# Reviewing a nanobody against a Tessaracoccus Aha1-like protein

This site asks a binder to reconcile two surfaces: a strand with backbone groups available for hydrogen bonding, and a neighbouring helix that mixes acidic, polar and nonpolar side chains. The target is the Activator of Hsp90 ATPase homologue 1/2-like C-terminal domain-containing protein from Tessaracoccus. Every structure and outcome here is computed, and none rests on a binding measurement.

Target sequence: MQTADPAADLTNLEVSLAVHKPLADVWSALMTPPGNEALLGTGGRLGSKGDDWRATDGSYGVTRSFHPMEQIRFSWHADGEAPRTVVDLRLSDQDGHTRLDLAQDRLPVDADLDALSSHWEDALTRLADLA

Starting nanobody, numbered sequentially: QVQLVESGGGLVQAGGSLRLSCAASGSIDSIKYMGWYRQAPGKERELVAAITSGGSTEYADSVKGRFTISRDNAKNTVYLQMNSLKPEDTAVYYCNFFISRRSGPFSYTMNYWGKGTPVTVSS

Predicted complex (target, then binder):
Amino acid sequence: MQTADPAADLTNLEVSLAVHKPLADVWSALMTPPGNEALLGTGGRLGSKGDDWRATDGSYGVTRSFHPMEQIRFSWHADGEAPRTVVDLRLSDQDGHTRLDLAQDRLPVDADLDALSSHWEDALTRLADLA
Amino acid sequence: QVQLVESGGGLVQAGGSLRLSCAASGSIDSIKYMGWYRQAPGKERELVAAITSGGSTEYADSVKGRFTISRDNAKNTVYLQMNSLKPEDTAVYYCNFFISRRSGPFSYTMNYWGKGTPVTVSS
């Protein structure tokens, strides 16, 4: 049985997208400056592990890890006053196409999950369109 | 927007009973999981009881035989019947729903929490 994270007062969401393009193409697009901005917002750059980034909408974070063709993980703050959350984007092959699974964890229990899911839906759409 | 609303908490003497309810409102396609957690001051939030869409249940050892979880899928509501209450059951009780939805090419899993309903069991 799937249960909630026992850490006090935190929650999570997941947004998944089926992209009718090969995994290698989606990954290659993501690794370009326009692909980074599709995911992180204008001005966002993943850089290397440990690099901080900042988008023009005020969001910012730190790149935590990435594994080519598999996963990118970064911390994410909606603005300078927002608490740290963690975003995990996974890519997988689905019959020659790509499945994107974006999970955001460590959200405050009072977070606007609908607004956040729309934010990531828009990001994944921009990425899929580039590929 | 989905909101979870708890009710049924309050003050009760040891040995007594309470029935908690939690209803989900808003745009909901399906609910995979409904659960109750509790948090006493200074302690971590812990699972009390959970029920899946298929009816499978899980209980914390400390409440087995005393608490019963049930649900009404038509009303998107989960219940917790708490019998033989003890002072150590004193806590804020939170409901938790995992709601999934599909919209075009997107799939979502959203982990919603209620604001909590306090339960105090006096000795």
């Amino acid at each position: 049985m799937q249960t909630a994270d026992p850490a006090a007062d935190l929650t999570n969401l997941e947004v998944s997208l089926a992209v009718h393009k090969p995994l290698a193409d989606v990954w290659s697009a993501l690794m370009t400056p326009p692909g980074n901005e599709a995911l992180l917002g204008t001005g966002g750059r993943l850089g290397s592990k440990g690099d901080d980034w900042r988008a023009t909408d005020g969001s910012y974070g730190v790149t935590r890890s990435f594994h080519p063709m598999e996963q990118i993980r970064f911390s994410w703050h909606a603005d300078g006053e927002a608490p740290r959350t963690v975003v995990d984007l996974r890519l997988s092959d689905q019959d020659g196409h790509t499945r994107l699974d974006l999970a955001q964890d460590r959200l405050p229990v009072d977070a606007d999950l609908d607004a956040l899911s729309s934010h990531w839906e828009d990001a994944l759409t921009r990425l899929a369109d580039l590929a | 927007q989905v909101q979870l609303v708890e009710s049924g908490g309050g003050l009760v003497q040891a040995g007594g009973s309470l029935r908690l309810s939690c209803a989900a409102s808003g745009s909901i396609d399906s609910i995979k999981y409904m659960g109750w957690y509790r948090q006493a001051p200074g302690k971590e939030r812990e699972l009390v009881a959970a029920i899946t869409s298929g009816g499978s249940t899980e209980y914390a050892d400390s409440v087995k035989g005393r608490f019963t979880i049930s649900r009404d899928n038509a009303k998107n509501t989960v219940y917790l019947q708490m019998n033989s209450l003890k002072p150590e059951d004193t806590a804020v009780y939170y409901c938790n729903f995992f709601i999934s939805r599909r919209s075009g090419p997107f799939s979502y899993t959203m982990n919603y929490w209620g604001k909590g309903t306090p339960v105090t069991v006096s000795s």

Initially, binder CDR3 residues S107, T109 and N111 pair backbone to backbone with target S16, E14 and N12. The alternating binder residues F106, Y108, M110 and Y112 reach the helix. Each candidate carries two binder substitutions and is compared with the incumbent, the best design so far.

## P to I at position 105, Y to F at position 112

This candidate is far inferior by the score. Binder I105 touches target L17 as proline does. Binder F112 still meets target L113 but lacks the hydroxyl that bonds to D114. That loss may contribute, although neighbouring contacts also shift and neither substitution is tested alone.

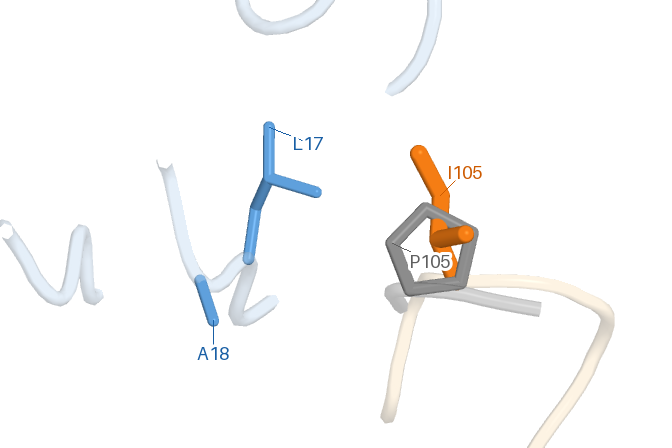
P to I at position 105, with the old side chain gray, the new one orange, and target L17 and A18 blue. Only one of the repeated predictions is pictured each time, with dashes for its possible hydrogen bonds; the text counts only contacts that most of the models share.

## P to D at position 105, Y to R at position 108

The pair is superior by the score and gives a new incumbent. Binder D105 trades proline's contact with target L17 for backbone pairing with A18 and a hydrogen bond to H20. Where binder Y108 hydrogen-bonds to target E121, R108 forms salt bridges with both D114 and E121 and bonds to S118. A long cation plausibly suits this acidic helix, though either substitution could supply the gain.

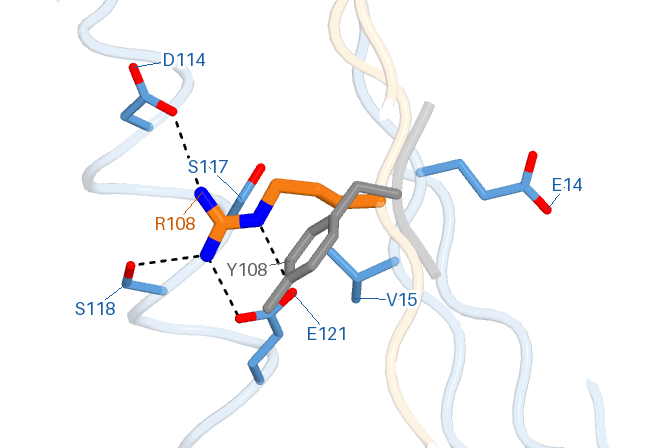
Y to R at position 108, with target V15, D114, S117, S118 and E121.

## Y to M at position 33, F to N at position 98

The score is essentially unchanged, so the incumbent stays. Binder Y33 in CDR1 and F98 in CDR3 only graze target Q2 and N12, respectively, and their replacements make no lasting contact. Both rings appear dispensable.

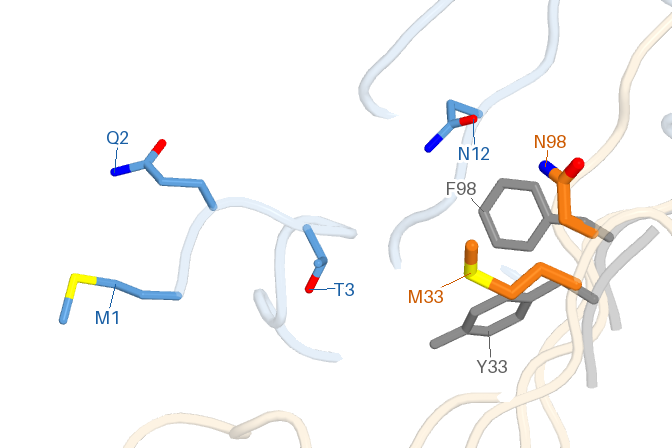
Y to M at position 33 and F to N at position 98, with target Q2 and N12.

## N to S at position 96, R to D at position 108

By the score, this candidate is far inferior, and it cannot be placed reliably on the target. Binder N96 in CDR3 has no stable contact to lose. The likelier cause is D108, which would put negative charge beside target D114 and E121.

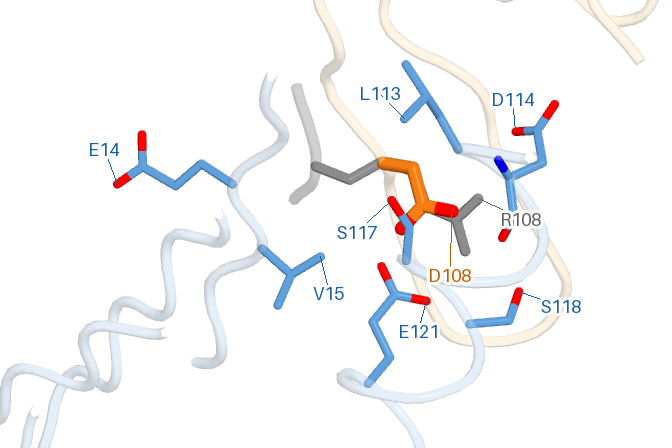
R to D at position 108, overlaid on the incumbent's pose beside target D114 and E121.

## F to L at position 98, F to L at position 106

Both leucines are carried forward, as the candidate is superior by the score. Binder L98 makes no persistent contact, while L106 rests against target L17 and E121 just as phenylalanine does. No new contact explains the improvement.

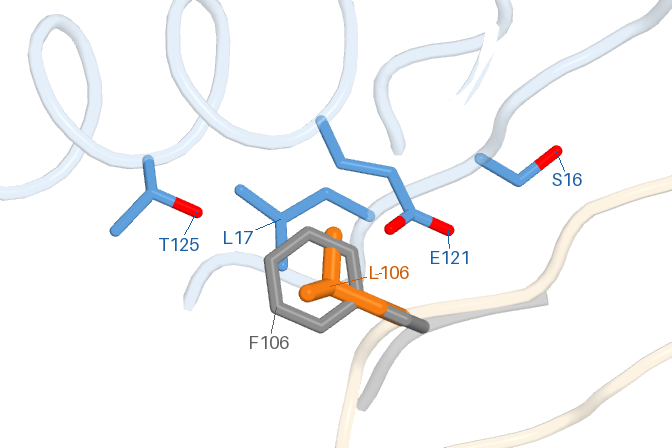
F to L at position 106, with target L17 and E121.

## Y to W at position 33, L to F at position 106

This combination is inferior by the score. Neither ring at binder position 33 engages the target steadily, and F106 retains target L17 and E121 as partners. The result is consistent with a preference for leucine at 106, but tryptophan may impose its own cost.

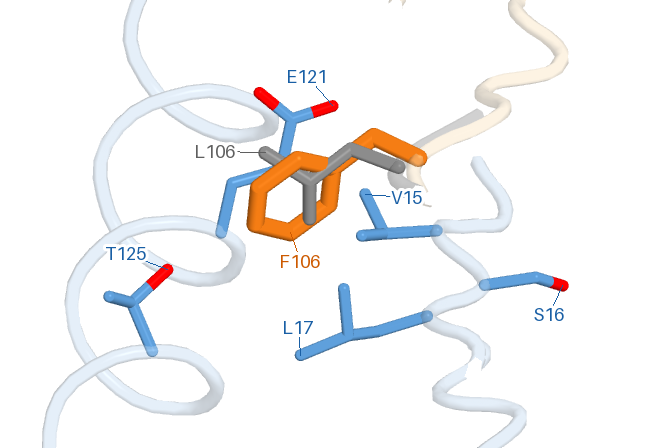
L to F at position 106, with target L17 and E121.

## R to Y at position 101, M to Q at position 110

The candidate scores about level and is not adopted. Binder Y101 loses arginine's salt bridge to target D114. Binder Q110 keeps methionine's packing against target L113 and adds hydrogen bonds to that residue's backbone, D114 and S117. The effects may cancel, or both may be small.

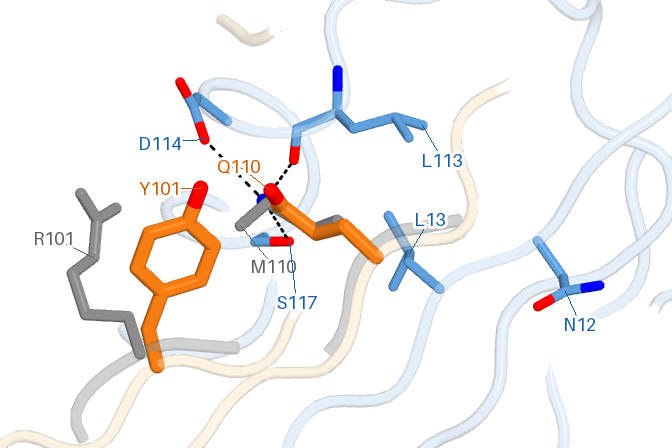
R to Y at position 101 and M to Q at position 110, with target L113, D114 and S117.

## L to H at position 106, T to Y at position 109

The result is far inferior by the score, with no dependable model of the complex. Histidine would bring a polar ring against target L17, while tyrosine adds bulk where the binder pairs with target E14. Either could disturb the loop's fit.

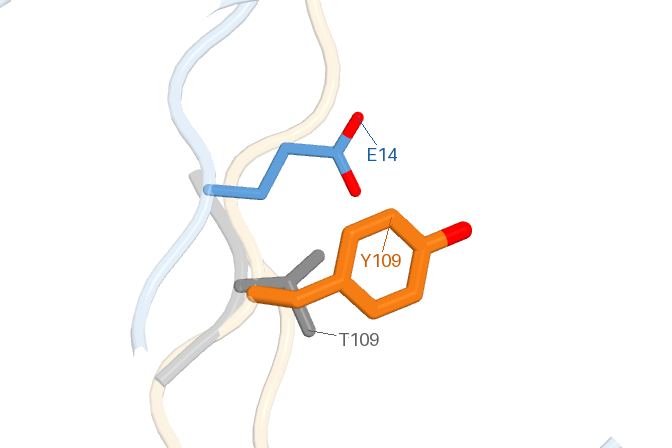
T to Y at position 109, overlaid on the incumbent's pose beside target E14.

## Y to F at position 33, L to N at position 106

The score rates this pair far inferior. Binder position 33 remains disengaged. N106 still touches target L17 and bonds to the A18 backbone, but gives up packing against E121. Binder D105 also loses its bonds to target A18 and H20, and binder R108 its salt bridge to D114. A short polar residue at 106 seems to unsettle its neighbours.

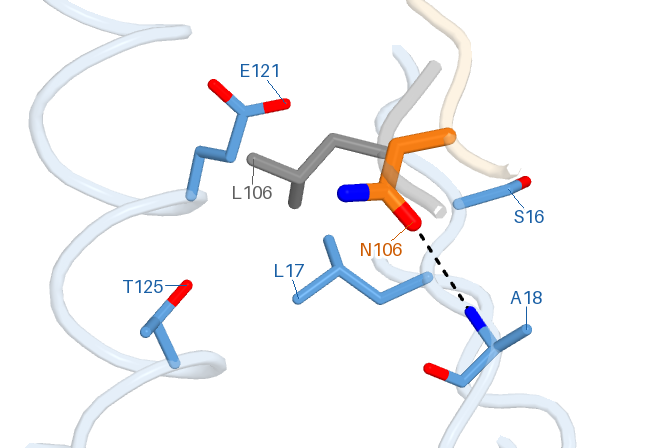
L to N at position 106, with target L17, A18 and E121.

## R to Y at position 108, N to L at position 111

This candidate proves far inferior by the score, and its placement is uncertain. Tyrosine cannot reproduce arginine's salt bridges to target D114 and E121. Yet the starting binder docks with Y108, so putting leucine beside polar target T11 and N12 may also matter.

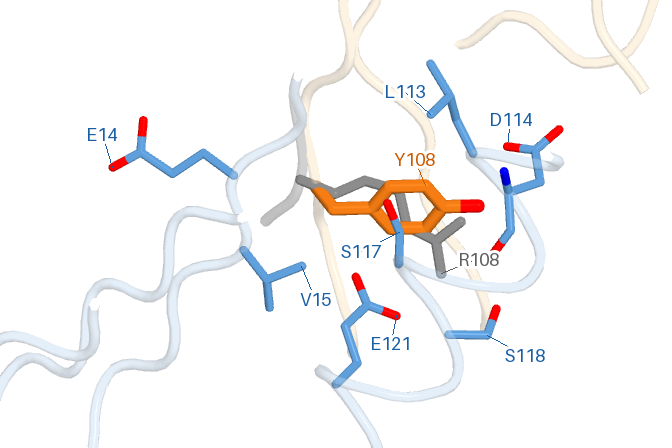
R to Y at position 108, overlaid on the incumbent's pose beside target D114 and E121.

## N to Y at position 96, L to M at position 106

By the score this is roughly a tie, and the incumbent remains. Binder Y96, like asparagine, finds no lasting partner. M106 preserves leucine's contacts with target L17 and E121, suggesting that a flexible nonpolar chain also fits.

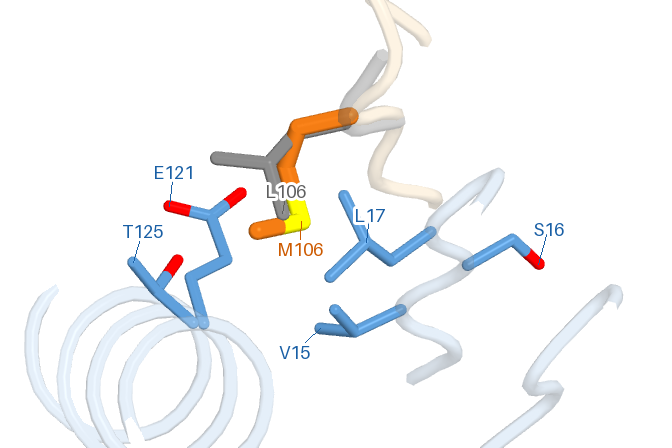
L to M at position 106, with target L17 and E121.

## N to S at position 96, R to G at position 108

These substitutions are far inferior by the score and yield no trustworthy docking. Glycine removes the side chain that spans target D114, S118 and E121, and may loosen the loop. That is the probable cause, although binder S96 is never tested separately.

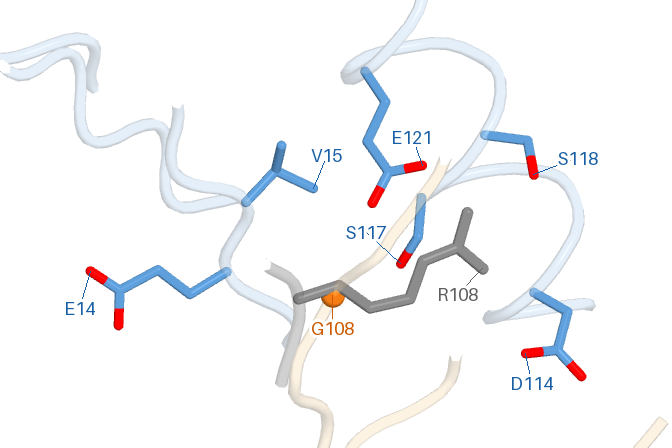
R to G at position 108, overlaid on the incumbent's pose beside target D114, S118 and E121.

## L to V at position 106, Y to V at position 112

The double valine is far inferior by the score, leaving the binding geometry unresolved. Valine is nonpolar but short, and may fail to reach target L17 and E121 from binder position 106, or target L113 from position 112.

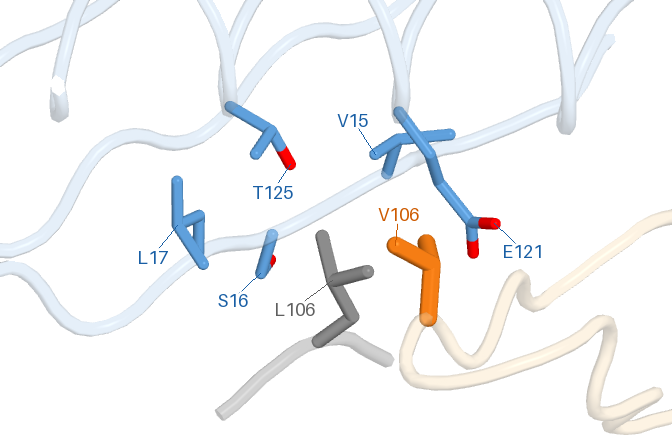
L to V at position 106, overlaid on the incumbent's pose beside target L17 and E121.

## T to K at position 52, T to V at position 109

Superior by the score, this candidate becomes the incumbent. Binder position 52 in CDR2 has no stable contact before or after, and V109 keeps threonine's backbone pairing with target E14. The contacts leave the gain unexplained. Valine's suitability for strands and lysine's longer-range attraction to an acidic target are both possibilities.

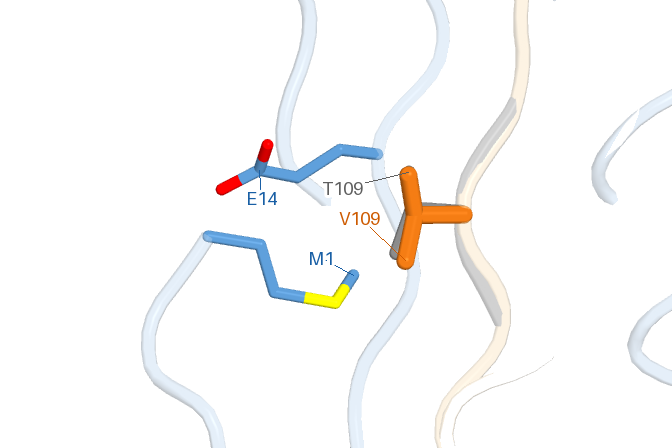
T to V at position 109, with target M1 and E14.

## D to P at position 105, V to T at position 109

Restoring these starting residues is inferior by the score. Backbone pairing with target A18 and E14 survives, and binder P105 touches target L17, but the hydrogen bond to H20 disappears. The cost could come from that bond, from losing valine, or from both.

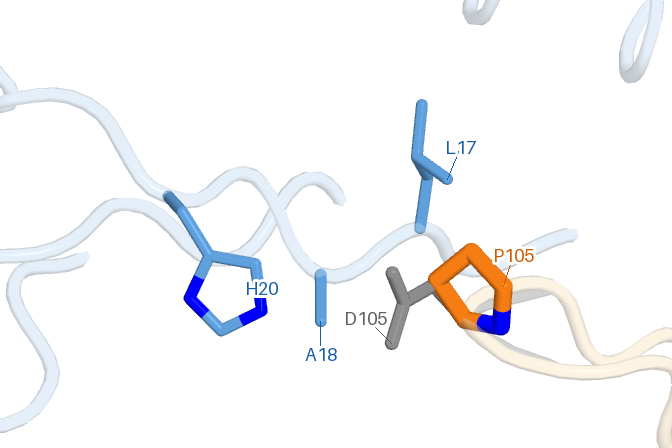
D to P at position 105, with target L17, A18 and H20.

## S to R at position 107, R to N at position 108

The outcome is far inferior by the score, and no reliable arrangement emerges. Binder N108 is short and neutral, so it cannot form the salt bridges. Position 107 pairs with target S16, and because strand side chains alternate, an arginine there probably points away from the helix's acids.

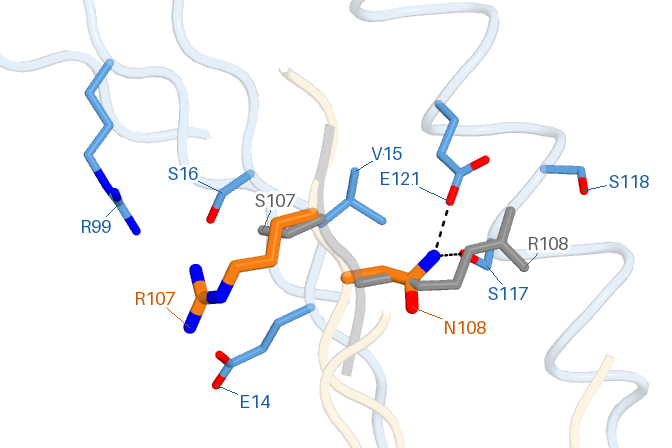
S to R at position 107 and R to N at position 108, overlaid on the incumbent's pose beside target S16 and E121.

## Y to K at position 33, Y to G at position 112

This pair ranks far inferior by the score. Binder position 33 again lacks a steady partner, while G112 only brushes target L113, against which tyrosine packs. Binder Q1 and N111 also lose hydrogen bonds, suggesting that the ring supports this end of the interface, though K33 may contribute to the decline.

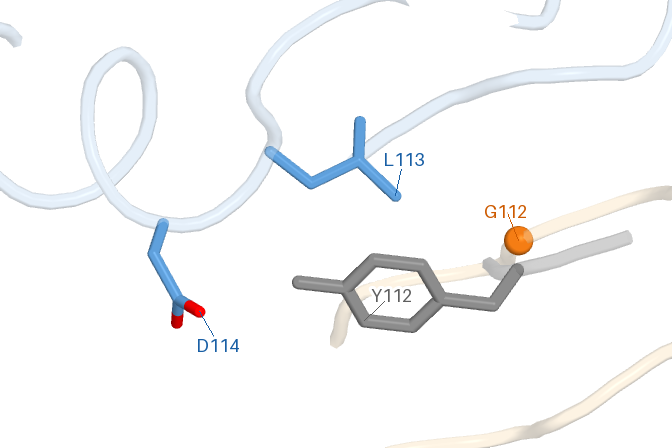
Y to G at position 112, with target L113 and D114.

## The resulting design and the target's preferences

The best design carries K52, L98, D105, L106, R108 and V109. It is far superior to the start by the score, and its interface is predicted with confidence.

Final sequence: QVQLVESGGGLVQAGGSLRLSCAASGSIDSIKYMGWYRQAPGKERELVAAIKSGGSTEYADSVKGRFTISRDNAKNTVYLQMNSLKPEDTAVYYCNFLISRRSGDLSRVMNYWGKGTPVTVSS

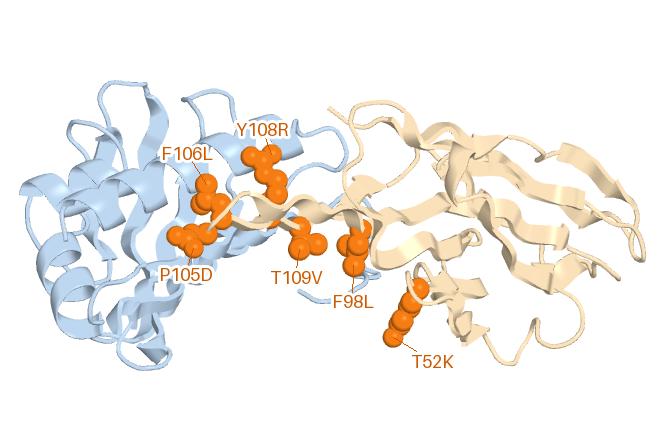
The final complex, with the target pale blue, the binder pale orange and side chains that differ from the start as orange spheres.

The predictions favor a CDR3 whose positions 105, 107, 109 and 111 pair through their backbones with target A18, S16, E14 and N12. Along that row, they favor aspartate at 105 to bond with target H20, and valine at 109.

Facing the helix, the favored binder has arginine at 108 to bridge target D114 and E121, leucine or methionine at 106 against target L17, and tyrosine at 112 against target L113. Binder position 110 accepts methionine or glutamine, and positions 33, 96 and 98 offer little direct contact.

The predictions argue against acidic or neutral replacements for binder R108, polar or short residues at 106, and removing the ring at 112. Bulk at 109 and leucine at 111 are also suspect. Because every substitution comes paired with another, each of these preferences remains an inference.